Biochemist: A binder for this site has to cover a largely helical surface where charged and polar side chains lie among hydrophobic ones. The target is TfoX, a regulator of competence from Lactiplantibacillus, and the binder is a 66-residue minibinder.

The target sequence, possibly a single domain, is: MSTLTDLPNIGPRIAQQLAAIGVTTPAELHALGSKTAFQKIKAQDNTACIQQLYSLQGAIENQKYTQLADQTKTDLTLYFRSLS

The starting binder is: GRFSPEDQREFMEELYALFREMDRILDEFEARGGKDPDLDPETMRAFKRYDEKLARLMEKYRRRAQ

In silico complex, binder last:
Amino acid sequence: MSTLTDLPNIGPRIAQQLAAIGVTTPAELHALGSKTAFQKIKAQDNTACIQQLYSLQGAIENQKYTQLADQTKTDLTLYFRSLS
Amino acid sequence: GRFSPEDQREFMEELYALFREMDRILDEFEARGGKDPDLDPETMRAFKRYDEKLARLMEKYRRRAQ
């Protein structure tokens, strides 16, 4: 069975945060999307950092978040600031 | 003041420079053999400092948009 930590950028802590919002498989993360997943994580842990949002999107795109397009990082950054 | 085309270009240049800084933080963590940056205090301090720089960047250009 494929697990969340098989995805790039997803370590034990992010996997635990996803499980806390009811996301336990890569398919569930793909369906939910990075922005919604991050918003739910941040609602339970207001200290959630923007690198976690980048990590979630990279996992969905199956690549290291450092390889996300700058336009994608910009979109995620503006979304992150809108939550504050 | 409206957010001019020059303001937008400067904002994007500074923002992209911050993206490169975040990439360096992760690259340095991985070069040390790191596997989970959330478990590394040095990396988490660097992420916090990055977030502070991002907040200052956003405030700088929010004021110019007023």
């Amino acid at each position: 069975m494929s697990t969340l930590t098989d995805l790039p950028n997803i370590g034990p802590r992010i996997a635990q945060q996803l499980a806390a919002i009811g996301v336990t498989t890569p398919a569930e993360l793909h369906a939910l999307g990075s922005k919604t997943a991050f918003q739910k994580i941040k609602a339970q842990d207001n200290t959630a950092c923007i690198q976690q949002l980048y990590s979630l999107q990279g996992a969905i795109e199956n690549q290291k978040y450092t390889q996300l397009a700058d336009q994608t990082k910009t979109d995620l950054t503006l979304y992150f600031r809108s939550l504050s | 003041g409206r957010f001019s085309p020059e303001d937008q270009r400067e904002f994007m240049e500074e923002l992209y420079a911050l993206f490169r800084e975040m990439d360096r933080i992760l690259d340095e963590f991985e070069a040390r053999g790191g596997k989970d940056p959330d478990l590394d205090p040095e990396t988490m301090r660097a992420f916090k400092r990055y977030d502070e720089k991002l907040a200052r960047l956003m405030e700088k250009y929010r004021r110019r948009a007023q």

How do they meet?

Structural biologist: The structures and binding effects are all model predictions, so experiments might show something different. On the binder's first helix, Phe19 lies against target Asp70, Lys73 and Thr74, while Arg20, Asp23 and Glu30 form salt bridges to target Asp70, Lys73 and Lys64, respectively. The binder's loop reaches target Arg13, and its second helix runs past target Gln51, Thr77 and Arg81. Each variant is compared with its parent, the best design so far.

Biochemist: Can you tell me whether Phe19Val with Arg20Pro improves the binder's affinity?

Structural biologist: No, predicted affinity drops sharply, and no reliable bound arrangement emerges. Valine is probably too short to replace the ring against target Asp70, Lys73 and Thr74. Proline cannot keep the salt bridge to Asp70 and tends to disrupt helices. Either mutation could be responsible.

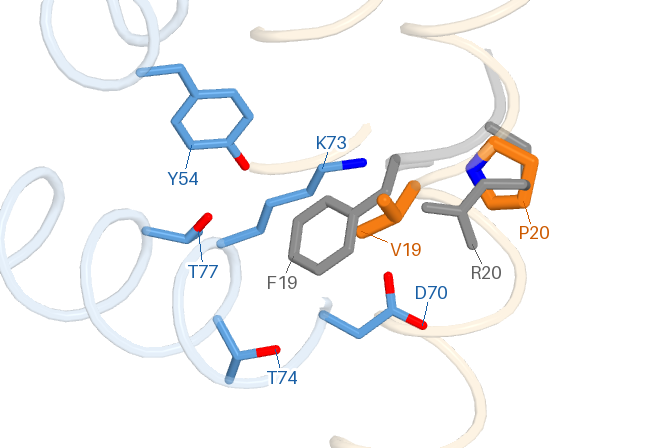
Phe19Val and Arg20Pro near target Asp70, Lys73 and Thr74, with old side chains gray, new ones orange and target residues blue. Only one of the repeated predictions is pictured each time, with dashes for its possible hydrogen bonds; the description keeps to bonds found in a majority of the models.

Biochemist: Does Met12Arg with Ala55Glu weaken or strengthen the association?

Structural biologist: Neither, in the prediction. Binder Met12 rests on target Thr74, whereas arginine finds no lasting partner, suggesting that this contact is dispensable. On the second helix, glutamate only grazes target Arg81, as alanine does, despite the opposite charges.

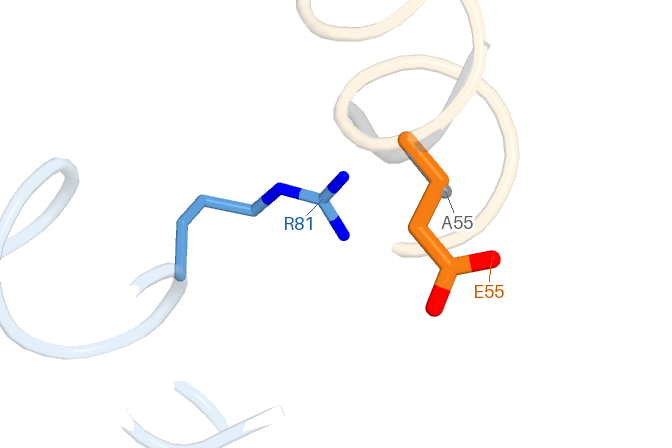
Ala55Glu beside target Arg81.

Biochemist: Where does Leu15Val with Met58Gly land relative to the parent?

Structural biologist: Below it in predicted binding. The shorter valine loses leucine's contact with target Thr74. Glycine gives up methionine's packing against target Leu78 and Arg81, leaving only a brush with Arg81. Binder Arg62 also approaches that like-charged arginine, and binder Met22 leaves target Tyr54. Lost packing on either helix could explain the decline.

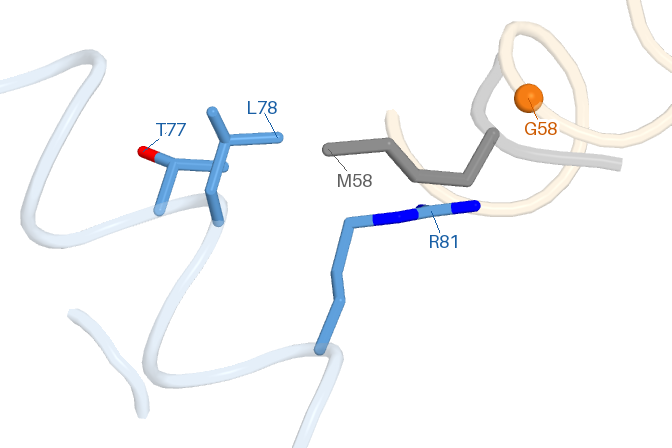
Met58Gly beside target Thr77, Leu78 and Arg81.

Biochemist: Summarise the binding consequence of Arg20Val with Leu26Met.

Structural biologist: Greatly reduced binding is predicted, with no dependable placement of the binder. Valine removes the charge that pairs with target Asp70 and suits helices poorly. Methionine puts a more flexible chain where leucine meets target Tyr65 and Thr66. Their effects cannot be separated.

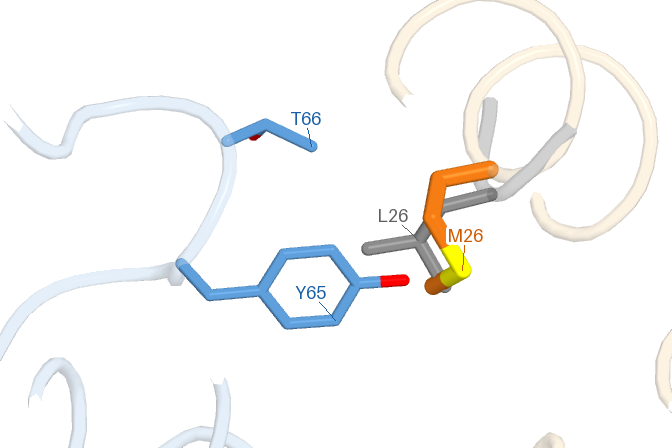
Leu26Met beside target Tyr65 and Thr66.

Biochemist: Does Phe47Gln with Leu54Tyr improve binding?

Structural biologist: No, predicted binding is far worse, and the new contacts are too uncertain to describe. In the parent's second helix, Phe47 covers target Gln51, and Leu54 sits against target Thr77 and Arg81. Glutamine sacrifices a hydrophobic face, while tyrosine may be too bulky for leucine's place.

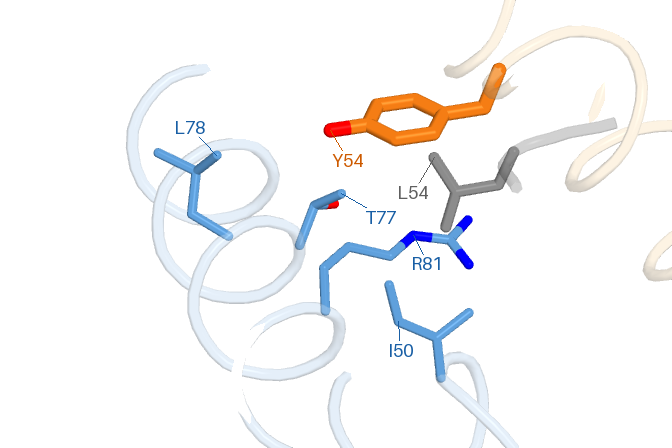
Leu54Tyr among target Ile50, Thr77, Leu78 and Arg81.

Biochemist: Tell me whether Arg20His with Asp23Gln improves affinity.

Structural biologist: No, computed affinity falls steeply, leaving no convincing complex. The parent's residues pair with target Asp70 and Lys73, and binder Asp23 also touches target Thr66. Glutamine and a mostly neutral histidine would remove that charge matching, although altered shape could matter as much.

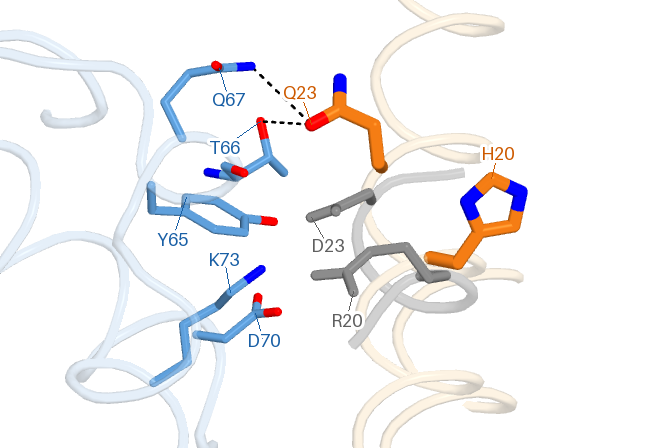
Arg20His and Asp23Gln near target Thr66, Asp70 and Lys73.

Biochemist: Does Asp38Val with Tyr50Leu weaken or strengthen the association?

Structural biologist: It weakens the modelled association. In the loop, valine contacts target Arg13 as aspartate does, but without the complementary charge. Leucine loses tyrosine's packing against target Ile50 and its hydrogen bond to target Tyr54, and scarcely reaches target Gln51. Which loss matters is unclear.

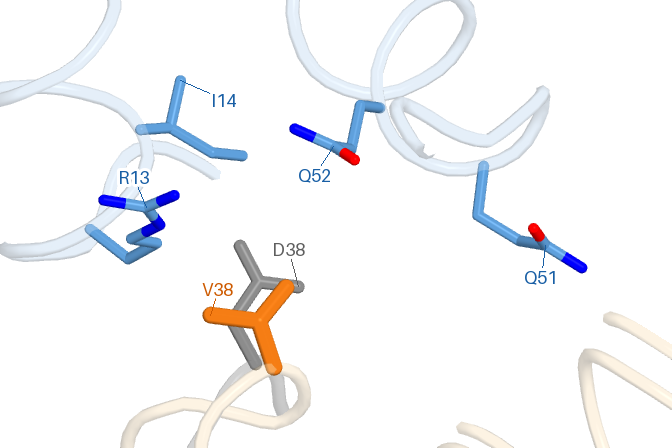
Asp38Val near target Arg13, Ile14, Gln51 and Gln52.

Biochemist: Where does Tyr16Glu with Asp51Glu land against the parent?

Structural biologist: On par, by prediction. Binder position 16 exchanges packing against target Asp70 for a like charge beside it. Position 51 trades its salt bridge with target Arg81 for contact with target Cys49 and Ile50, including a hydrogen bond to the Ile50 backbone. Gains and losses may cancel.

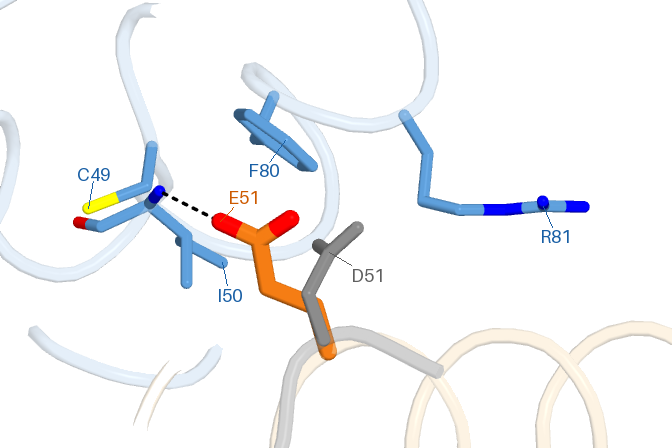
Asp51Glu among target Cys49, Ile50, Phe80 and Arg81.

Biochemist: What is the binding consequence of Tyr16His with Ala55Asp?

Structural biologist: Predicted binding is essentially unaltered. Histidine preserves the ring contact with target Asp70, and aspartate turns a marginal contact with target Arg81 into a salt bridge. Meanwhile, binder Met22 loses target Tyr54. The bridge may offset that loss, or simply be worth little.

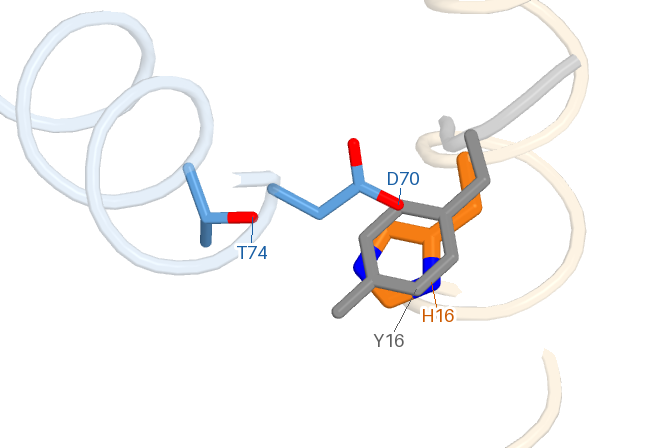
Tyr16His beside target Asp70 and Thr74.

Biochemist: Does Tyr16His improve binding when paired with Phe19Thr?

Structural biologist: No, expected binding is much worse, and the binder has no trustworthy docked position. Since Tyr16His is tolerated in the previous variant, suspicion falls on Phe19Thr. A small, polar, branched residue probably cannot cover target Asp70, Lys73 and Thr74 as the ring does.

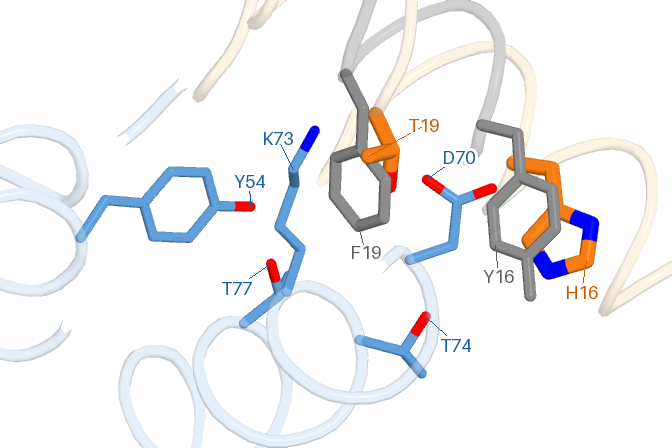
Phe19Thr and Tyr16His near target Asp70, Lys73 and Thr74.

Biochemist: Can you say whether Asp38Phe with Met58Phe improves affinity?

Structural biologist: Yes, predicted affinity improves greatly, and this variant becomes the parent. Where aspartate meets only target Arg13, the loop's Phe38 also reaches target Ile14, Cys49, Gln51 and Gln52. Binder Phe58 retains target Leu78 and Arg81 and adds Thr77. Elsewhere, binder Leu39 meets target Arg13 and binder Asp51 hydrogen-bonds to target Gln51, though binder Tyr50 leaves target Ile50. Both rings plausibly bury more surface, but neither can take sole credit.

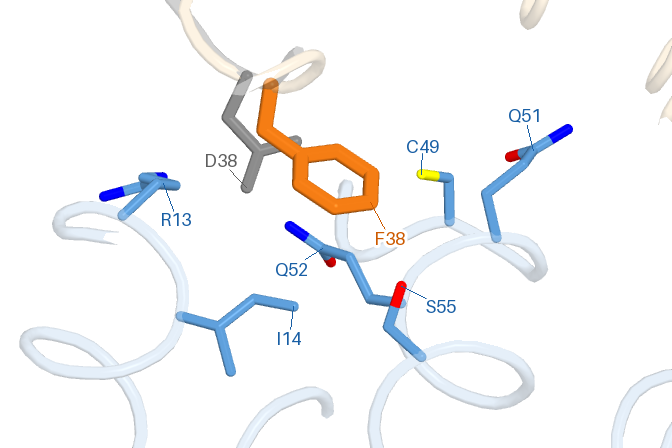
Asp38Phe among target Arg13, Ile14, Cys49, Gln51 and Gln52.

Biochemist: Does Phe19Tyr with Ala55Trp weaken or strengthen the association?

Structural biologist: Neither, as modelled. Tyrosine keeps the ring against target Asp70 and Lys73, and now hydrogen-bonds to target Thr74 and its backbone. Those bonds may only repay the cost of taking the hydroxyl out of water. Tryptophan, for all its size, just skims target Arg81 as alanine does.

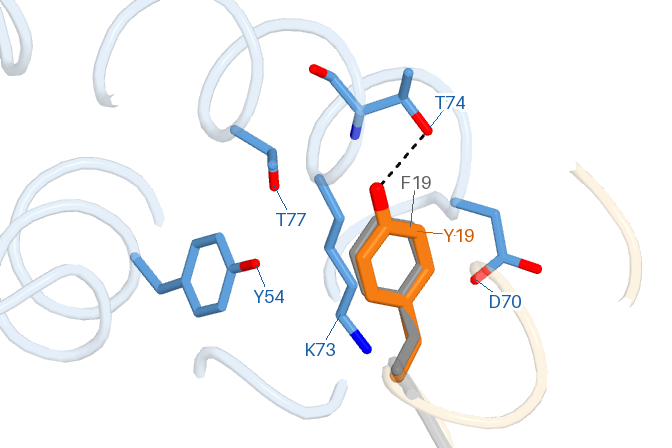
Phe19Tyr beside target Asp70, Lys73 and Thr74.

Biochemist: Where does Leu15Phe with Phe58Leu land?

Structural biologist: Below the parent in predicted binding. Binder Phe15 keeps target Thr74 and adds Thr77, but Leu58 loses target Thr77 and Leu78, retaining only Arg81. Binder Met22 and Tyr50 also lose their interactions with target Tyr54. A ring at 15 apparently cannot make up for these losses, and might contribute to them.

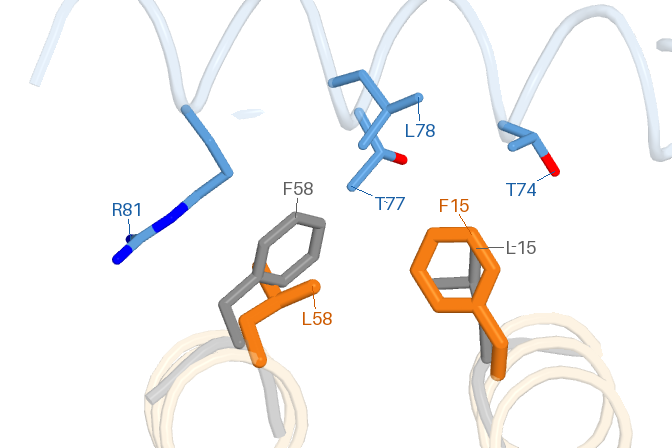
Phe58Leu and Leu15Phe near target Thr74, Thr77, Leu78 and Arg81.

Biochemist: Summarise what Asp23Ser with Tyr50Leu does to binding.

Structural biologist: Computed binding is about the same. Serine stays against target Thr66 but loses the bridge to Lys73, and binder Arg20 loses both its bridge to target Asp70 and its unfavorable proximity to Lys73. Leucine gives up the hydrogen bond to target Tyr54 and merely brushes Gln51. These polar links seem dispensable in this parent, so broken bridges alone may not explain the earlier declines.

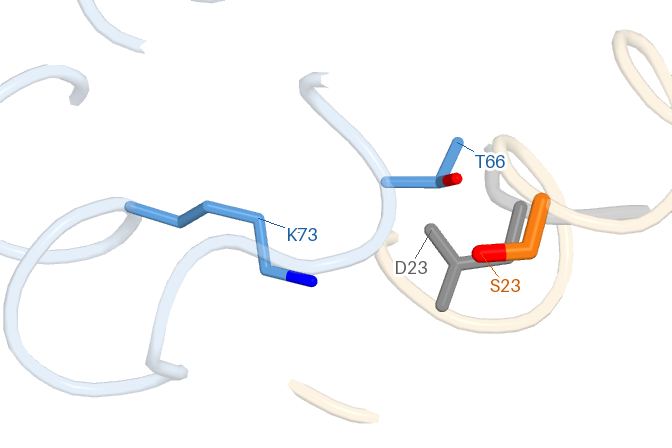
Asp23Ser beside target Thr66 and Lys73.

Biochemist: Does Met22Gly with Tyr50Val improve binding?

Structural biologist: Yes, predicted binding improves, making this the new parent. Glycine gives up methionine's packing against target Gln51, Tyr54 and Tyr65, keeping only faint contact with Gln51 and Tyr65. Valine loses the hydrogen bond to Tyr54 and hardly reaches Gln51, which also loses its bond to binder Asp51. However, binder Phe19 gains target Tyr54, and binder Met44 and Phe47 gain target Cys49. Smaller side chains may let their neighbors settle closer.

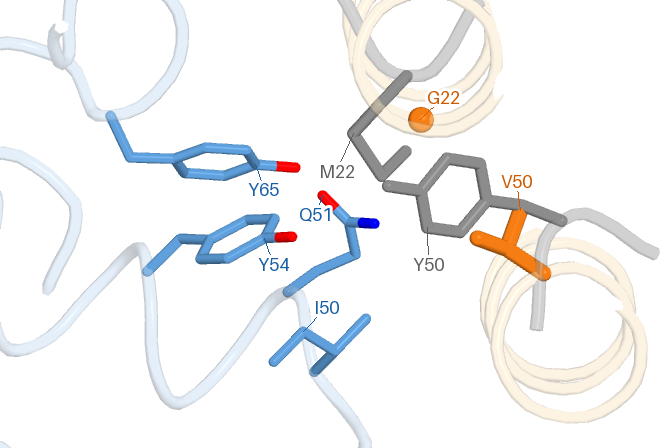
Met22Gly and Tyr50Val near target Ile50, Gln51, Tyr54 and Tyr65.

Biochemist: Tell me whether Leu39Glu with Lys48Leu improves affinity.

Structural biologist: No, predicted affinity is steady. In the loop, leucine's packing against target Arg13 gives way to glancing contact with Pro12 and Arg13. Binder position 48 loses its packing and backbone hydrogen bond with target Thr47, only grazing Thr47 and Cys49. The contacts do not explain why this costs so little.

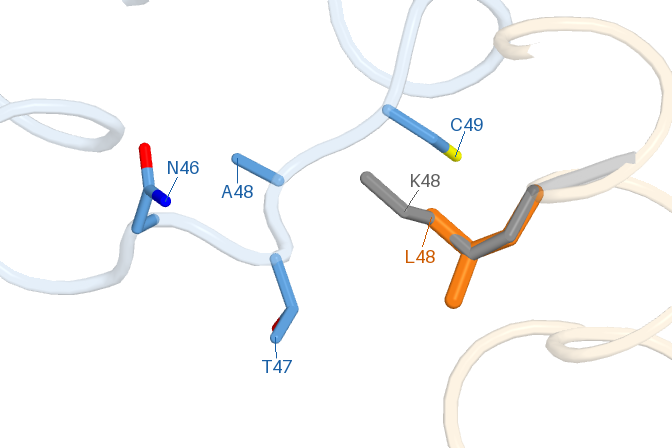
Lys48Leu near target Asn46, Thr47, Ala48 and Cys49.

Biochemist: Does Phe47Met with Ala55Glu weaken or strengthen the association?

Structural biologist: It weakens the predicted association. Methionine keeps target Gln51 but loses Cys49, while position 55 remains at the fringe of target Arg81. Binder Lys48 loses its hydrogen bond to the target Thr47 backbone, and binder Asp51 and Leu54 lose target Phe80 and Ile50, respectively. Removing the ring is the likelier cause, since Ala55Glu is tolerated in an earlier pairing.

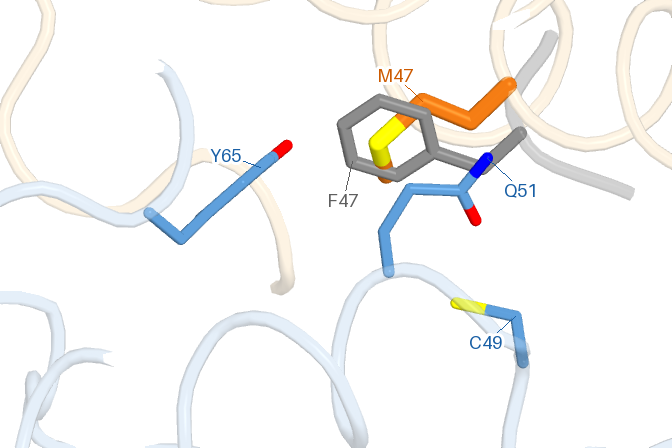
Phe47Met near target Cys49, Gln51 and Tyr65.

Biochemist: Which design is best overall?

Structural biologist: The one carrying Met22Gly, Asp38Phe, Tyr50Val and Met58Phe. It is predicted to bind far better than the start, with a confidently modelled interface.

Its sequence is: GRFSPEDQREFMEELYALFREGDRILDEFEARGGKDPFLDPETMRAFKRVDEKLARLFEKYRRRAQ

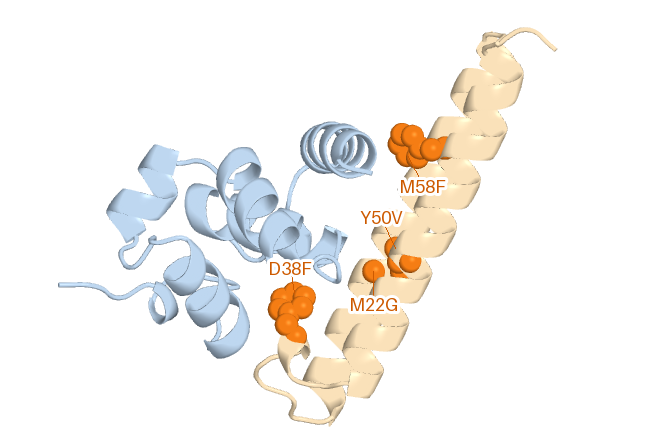
The whole final complex, with the target pale blue, the binder pale orange and side chains that differ from the start as orange spheres.

Biochemist: What does this target want from a binder?

Structural biologist: The predictions favor aromatic packing, although paired mutations leave individual contributions uncertain. Binder Phe38 covers the patch around target Arg13, Ile14 and Cys49, and Phe58 covers target Thr77, Leu78 and Arg81. Binder Phe47 lies over target Cys49 and Gln51, while phenylalanine or tyrosine at 19 suits target Asp70, Lys73 and Thr74. Smaller residues at binder positions 22 and 50 are favored together.

Binder Arg20, Leu26 and Leu54 are prudent to keep, since every variant replacing them fares far worse. Positions 12, 16, 39, 48, 51 and 55 appear more tolerant, and adding a salt bridge or hydrogen bond does not reliably help. The predictions argue against proline within the first helix, small branched residues at 19, and giving up the rings at 47 and 58.